# Shaping a nanobody's interface with a Microvirus nonstructural protein

The target was a nonstructural protein from Microvirus: MKCGVFSIYDSAAGVFTAPTIDVTDVSAKRSFSQAVNNAGSVMGFKPSDFSLYRVGFFDVENGSIEPCVPPVQIVSADRCMKVVIDDEV

The starting nanobody, numbered sequentially like the target, was: QVQLVETGGGSVQAGDSLTLSCAASERSLSNYVIGWYRQVPGKEREPVAALYVNGGYTNYADSVEGRFTISRDNAKNTMYLRMSSLKPEDTAVYYCAAQNYLLLLNGRVYWGQGTQVTVSS

Here is the predicted structure of the unmutated complex.
């Protein structure tokens, strides 16, 4: 089984954060949305500077790591900010 | 563990300047994003300024840009917010916060206890 390896890219600083593992892109996106909206997150200052990327895959059966070249953008933080409008339809 | 203590709050007149300090006592904040936030009663905390020390990178809220300056003294493990041209709408409790920059996805945000700033007419 291969898990995704995810990292946040800060385009203003030009760096990726320490990566984390998640089962799916959808689950990683949910965790990212929660982090973006957490009080005190620096991402809330300028969300357009931060994006979630899948940088590779991790095989839980043999410990292998396969890079994504280039990294795959999943979502920008500004698309994850809380809004009054929602998608209840 | 990071413990943060804010100082320098008080009451001032509109147009005055005030400098807030935030000192960390247990660990270097060299790899931390440092921020100032403020809260008016009945509202959520809002971002004011952030400093990413390693890159010299700063962000300010639009309402304070040009008036406030965030800075840091790594030797004293202390962050500062210099507030100039203060307005009554800057009245709030000001909090400093720190988060390990490499752990933005799942790292803890550490908060100080807050310091009151009151700006009169």
């Amino acid at each position: 089984m291969k898990c995704g390896v995810f990292s946040i890219y800060d385009s203003a600083a030009g760096v990726f954060t320490a990566p984390t593992i998640d089962v799916t892109d959808v689950s990683a996106k949910r965790s990212f949305s929660q982090a973006v909206n957490n009080a005190g997150s620096v991402m809330g200052f300028k969300p357009s500077d931060f994006s979630l990327y899948r940088v590779g895959f991790f095989d839980v059966e043999n410990g292998s790591i396969e890079p994504c070249v280039p990294p795959v953008q999943i979502v920008s933080a500004d698309r994850c900010m809380k809004v009054v409008i929602d998608d209840e339809v | 563990q990071v413990q943060l203590v804010e100082t320098g709050g008080g009451s001032v007149q509109a147009g005055d300047s005030l400098t807030l300090s935030c000192a960390a006592s247990e660990r270097s904040l060299s790899n931390y994003v440092i921020g100032w936030y403020r809260q008016v009663p009945g509202k959520e905390r809002e971002p004011v300024a952030a400093l990413y020390v390693n890159g010299g990178y700063t962000n300010y809220a639009d309402s304070v840009e040009g008036r406030f300056t965030i800075s840091r003294d790594n030797a004293k493990n202390t962050m500062y917010l210099r507030m100039s041209s203060l307005k009554p709408e800057d009245t709030a409790v000001y909090y400093c916060a720190a988060q390990n920059y490499l752990l933005l996805l799942n790292g803890r945000v550490y908060w100080g206890q807050g310091t009151q700033v009151t700006v009169s007419s």

All structures and outcomes were computed rather than measured, with each effect judged by comparing predicted interfaces.

## The first half of CDR3

The first candidate changed N to D at position 100, and the model predicted an interface about as strong as before. Neither side chain made steady contact with the target, so the new negative charge probably had little to act on. Elsewhere, binder Y52 settled against target V42. The starting design remained the parent.

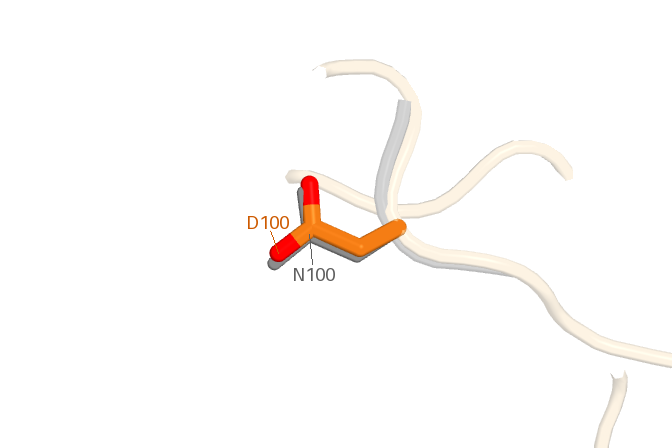
N to D at position 100, with the old side chain gray and the new one orange; target residues, blue in close-ups, were too distant to draw. Only one of the repeated predictions is pictured each time, with dashes for its possible hydrogen bonds; the discussion ignores those that don't recur across predictions.

After the replacement of L with I at position 102, the binder was expected to bind much as before. Both residues hydrogen-bonded to target A18 backbone to backbone, a link that needs no particular side chain. Added packing of I102 against A18, and of binder Y52 against target V42, brought no clear benefit, and the parent stayed.

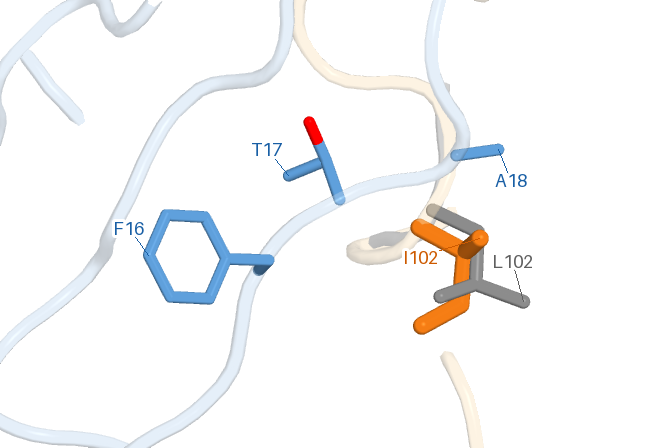
L to I at position 102, with target F16, T17 and A18.

## CDR2 and the flanks of CDR3

With Y to R at position 57, in CDR2, the modelled complex seemed more tightly bound. Tyrosine had simply rested against target A12. Arginine kept that contact and added salt bridges to target D10 and D49, so its broad, positively charged tip probably suited this acidic patch. Binder Y52 again met target V42, while binder L104 lost touch with target T17 and V42. This candidate became the parent.

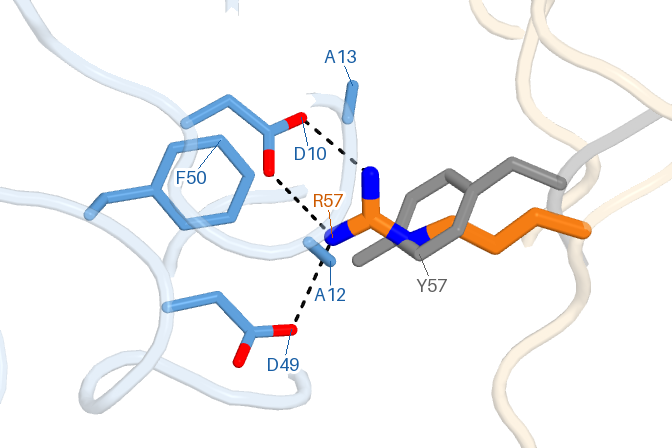
Y to R at position 57, with target D10, A12, A13, D49 and F50.

The next candidate combined R to D at position 57 with V to Q at position 109, and the predicted interface was far weaker. The binder could not be placed reliably, leaving its new contacts unknown. Aspartate may have been repelled by target D10 and D49, and polar glutamine may have disturbed valine's former packing against target G40. The effects could not be separated, and both replacements were dropped.

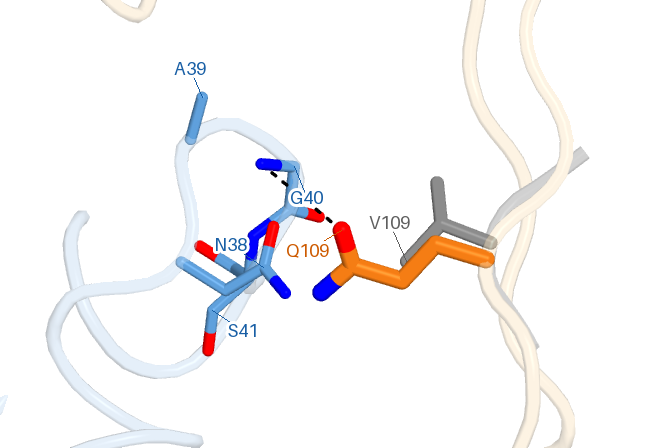
V to Q at position 109, with target N38, A39, G40 and S41.

Carrying R to K at position 57 and V to Y at position 109, the binder was expected to bind far less readily. Again, no trustworthy arrangement emerged. Lysine preserved the positive charge but changed its shape, while tyrosine put a bulky ring where valine had met target G40. Either could have contributed, and the parent stood.

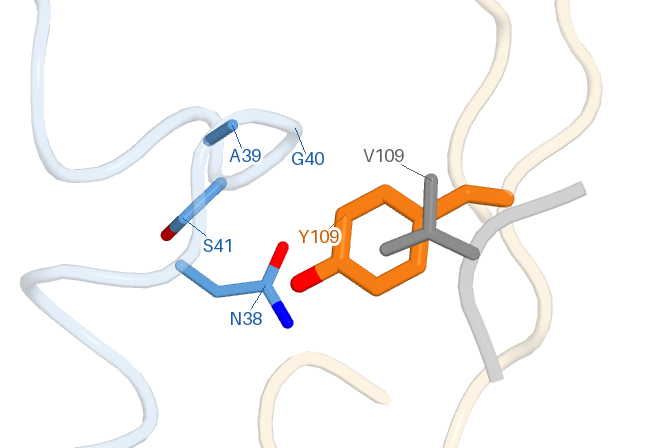
V to Y at position 109, with target N38, A39, G40 and S41.

With Y to K at position 52 and L to N at position 105, the modelled complex seemed much more loosely bound, and its geometry was uncertain. In the parent, Y52 had lain against target V42, and L105 against target I8, T20 and F32. Charged or polar groups plausibly matched these mostly hydrophobic surfaces poorly, though neither replacement was tested alone. Neither was kept.

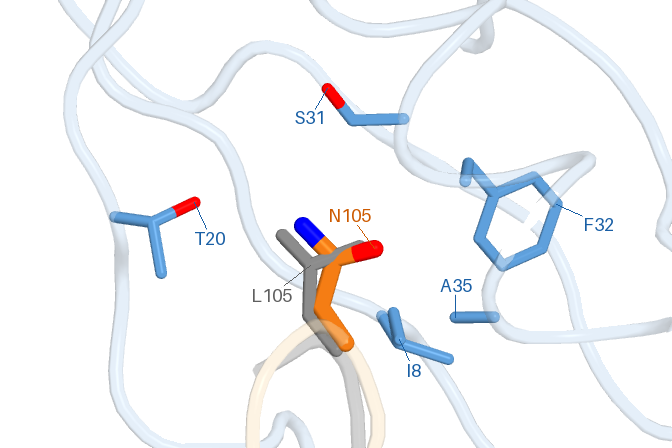
L to N at position 105, with target I8, T20, S31, F32 and A35.

On its own, R to K at position 57 weakened the predicted interface. Lysine retained the packing against target A12 and the salt bridge to D49, but not the bridge to D10. Binder Y101 also lost its hydrogen bond to target D10. New hydrogen bonds, from binder Y52 to target D10 and from binder Q99 to the backbone of target V42, apparently did not compensate. This suggested that arginine's shape mattered as well as its charge, and R57 stayed.

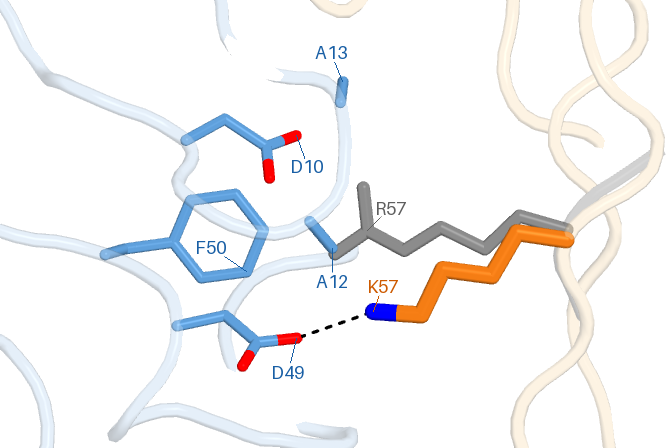
R to K at position 57, with target D10, A12, A13, D49 and F50.

Given Y to L at position 52 and Y to R at position 101, the binder was predicted to bind less readily. Leucine still reached target V42. Y101 had hydrogen-bonded to target D10 and packed against D10 and V15, whereas R101 only grazed target V15 and T17, forming no salt bridge despite the nearby acid. The larger contact change lay at position 101, but position 52 could also have mattered. The parent was retained.

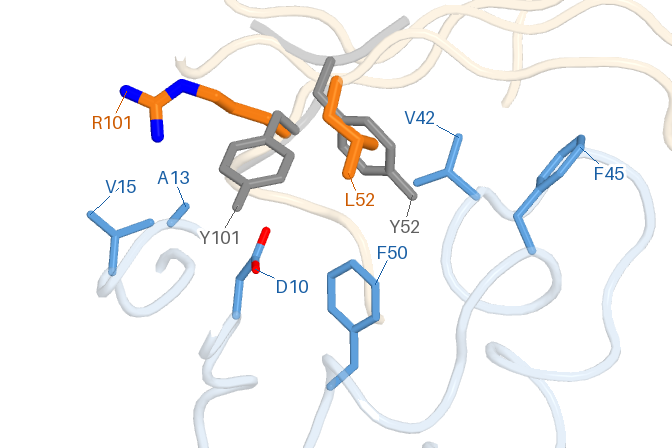
Y to R at position 101 and Y to L at position 52, with target D10, A13, V15, V42, F45 and F50.

## The middle and end of CDR3

With V to I at position 109, the computed complex appeared more tightly bound. Valine had contacted target G40, and isoleucine reached N38 as well. Binder L104 also regained target T17. The extra carbon probably extended the packing while preserving a compact, branched shape. I109 joined R57 in the new parent.

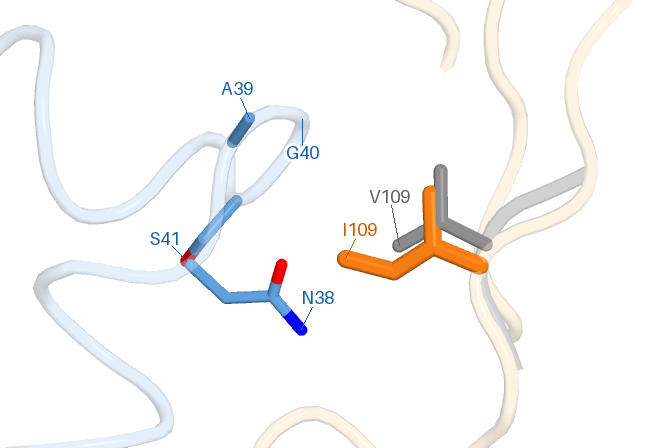
V to I at position 109, with target N38, A39, G40 and S41.

The model indicated that L to V at position 104 greatly weakened the interface. Leucine had nestled against target T17, M43 and F50. Valine kept M43 but traded the others for I8 and V42, and binder Y52 came away from target V42 and F50. Leucine's reach seemed to support a shared hydrophobic cluster that the shorter side chain rearranged. The candidate was set aside.

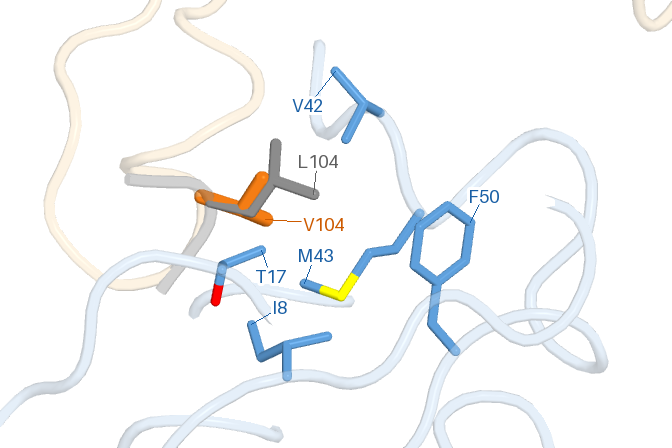
L to V at position 104, with target I8, T17, V42, M43 and F50.

After N to H at position 106, the binder was expected to bind more readily. Asparagine had only brushed target T20, whereas histidine packed against it, perhaps because its ring offered a broader surface. The gain came even though binder L105 gave up T20 and binder R57 left target A12. H106 was carried forward.

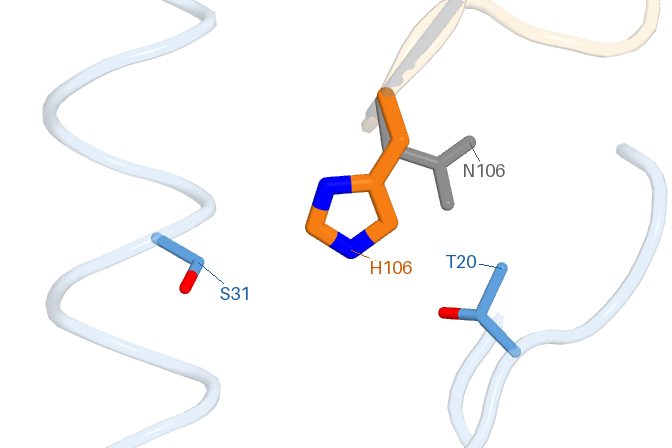
N to H at position 106, with target T20 and S31.

## Across the CDR loops

With N to R at position 59, in CDR2, the modelled complex seemed more loosely bound. Arginine kept asparagine's contact with target F45, added packing against K46 and formed a salt bridge with D49, while binder A50 lost target V42. These contacts did not readily explain the decline. Possibly another positive charge offered little beside target K46, with D49 already paired to binder R57. The parent kept N59.

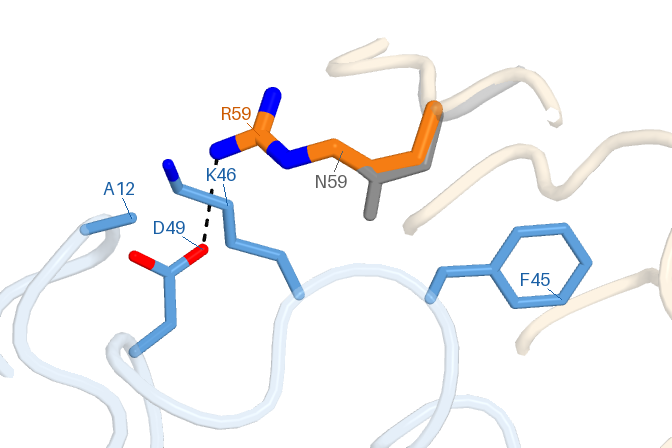
N to R at position 59, with target A12, F45, K46 and D49.

Changing L to P at position 103, in CDR3, left the predicted interface much weaker. Both residues merely skimmed target A18, so direct contacts gave no explanation. Proline restricts the backbone and lacks an amide hydrogen, and it may have strained the loop between binder L102 and L104, which both engaged the target. The replacement was discarded.

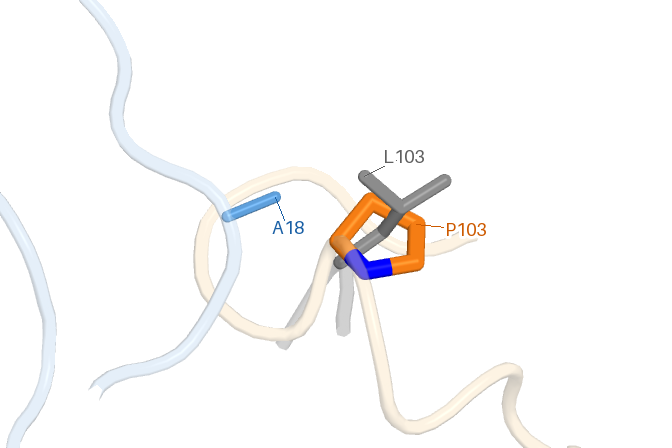
L to P at position 103, with target A18.

Bearing I to V at position 34, in CDR1, and N to D at position 100, the binder was predicted to bind more readily. Neither position touched the target steadily before or after. Binder L104 gained contact with target V42 as binder A50 lost it, which left the cause unclear. D100 had made little difference in the starting design and V34 was never tried alone, so the credit went to the pair. Both entered the parent.

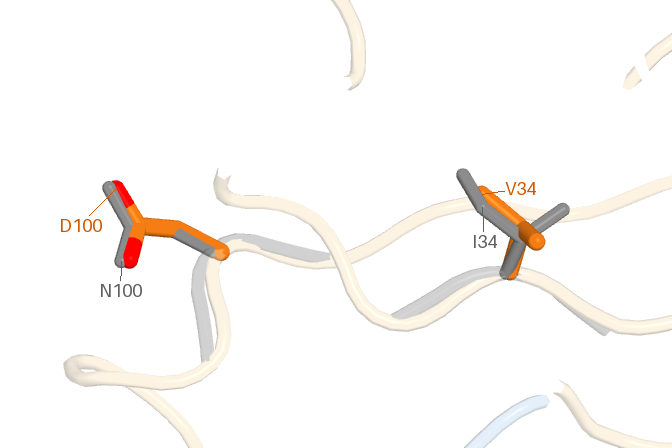
I to V at position 34 and N to D at position 100, with no target residue near enough to draw.

With L to V at position 105, the computed complex looked far more loosely bound. Valine kept leucine's contacts with target I8 and F32 and added S31 and A35, but neighbouring binder L104 lost target V42. Touching more residues did not mean fitting better: valine branches closer to the backbone, which may have shifted the loop. The parent was unchanged.

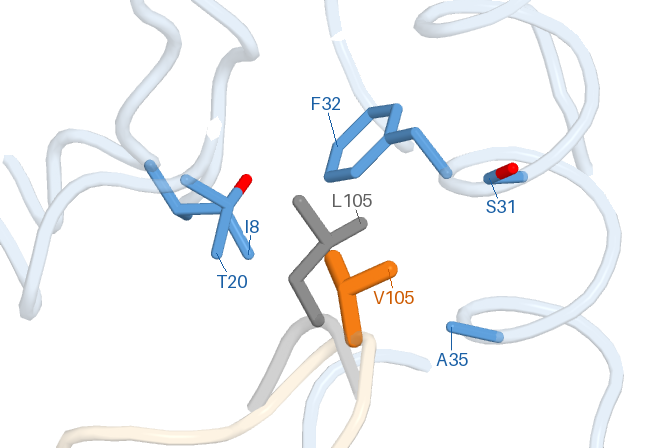
L to V at position 105, with target I8, T20, S31, F32 and A35.

According to the model, L to I at position 105 sharply weakened the interface. Isoleucine met the same target residues as valine, and binder L104 again lost target V42. Because isoleucine matches leucine in size but branches like valine, shape seemed a likelier cause than volume. L105 stayed.

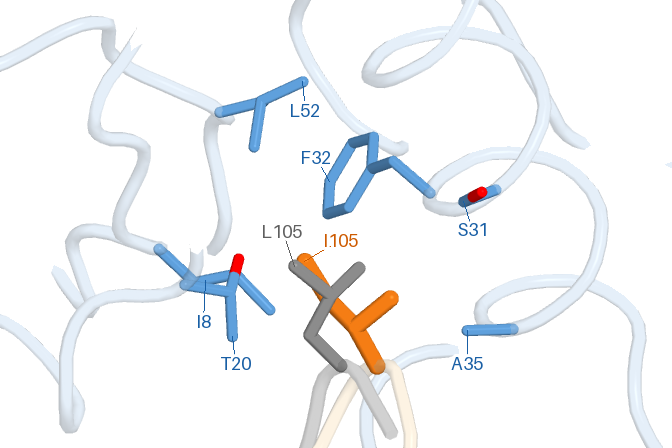
L to I at position 105, with target I8, T20, S31, F32, A35 and L52.

## The interface as a whole

The best design carried V34, R57, D100, H106 and I109, and its confidently predicted interface was far better than the starting one. Its sequence was: QVQLVETGGGSVQAGDSLTLSCAASERSLSNYVVGWYRQVPGKEREPVAALYVNGGRTNYADSVEGRFTISRDNAKNTMYLRMSSLKPEDTAVYYCAAQDYLLLLHGRIYWGQGTQVTVSS

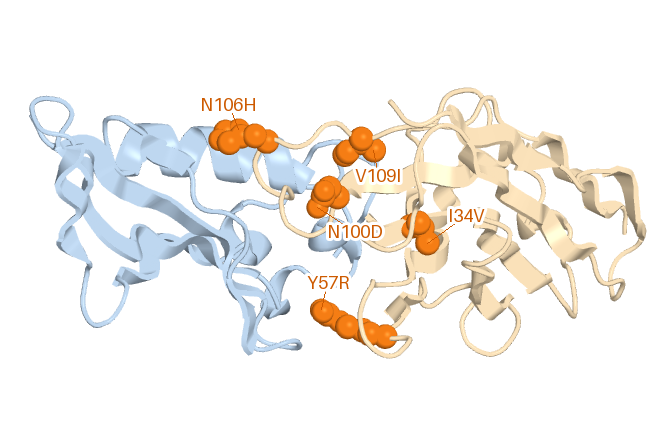
The final complex, with the target pale blue, the binder pale orange and the side chains that differed from the start as orange spheres.

The predictions favored a hydrophobic centre built on leucines, with binder L104 against target T17, V42, M43 and F50, and binder L105 against target I8 and F32. At the acidic patch, they favored arginine at position 57, spanning target D10 and D49, alongside tyrosine at position 101, hydrogen-bonded to D10. Modest enlargements suited position 106, where histidine met target T20, and position 109, where isoleucine lay along target N38, G40 and S41.

Binder Y52 covered target V42 and F50, while position 102 supplied a backbone hydrogen bond with either leucine or isoleucine. The binder's framework residues Y37, P47 and W111 together contacted target A39, G40 and F45, but were never varied.

The predictions disfavored valine at position 104, valine or isoleucine at 105, proline at 103, lysine at 57 and arginine at 59. Against this target, they favored side chains of a particular shape over ones that merely kept the same charge or hydrophobic character.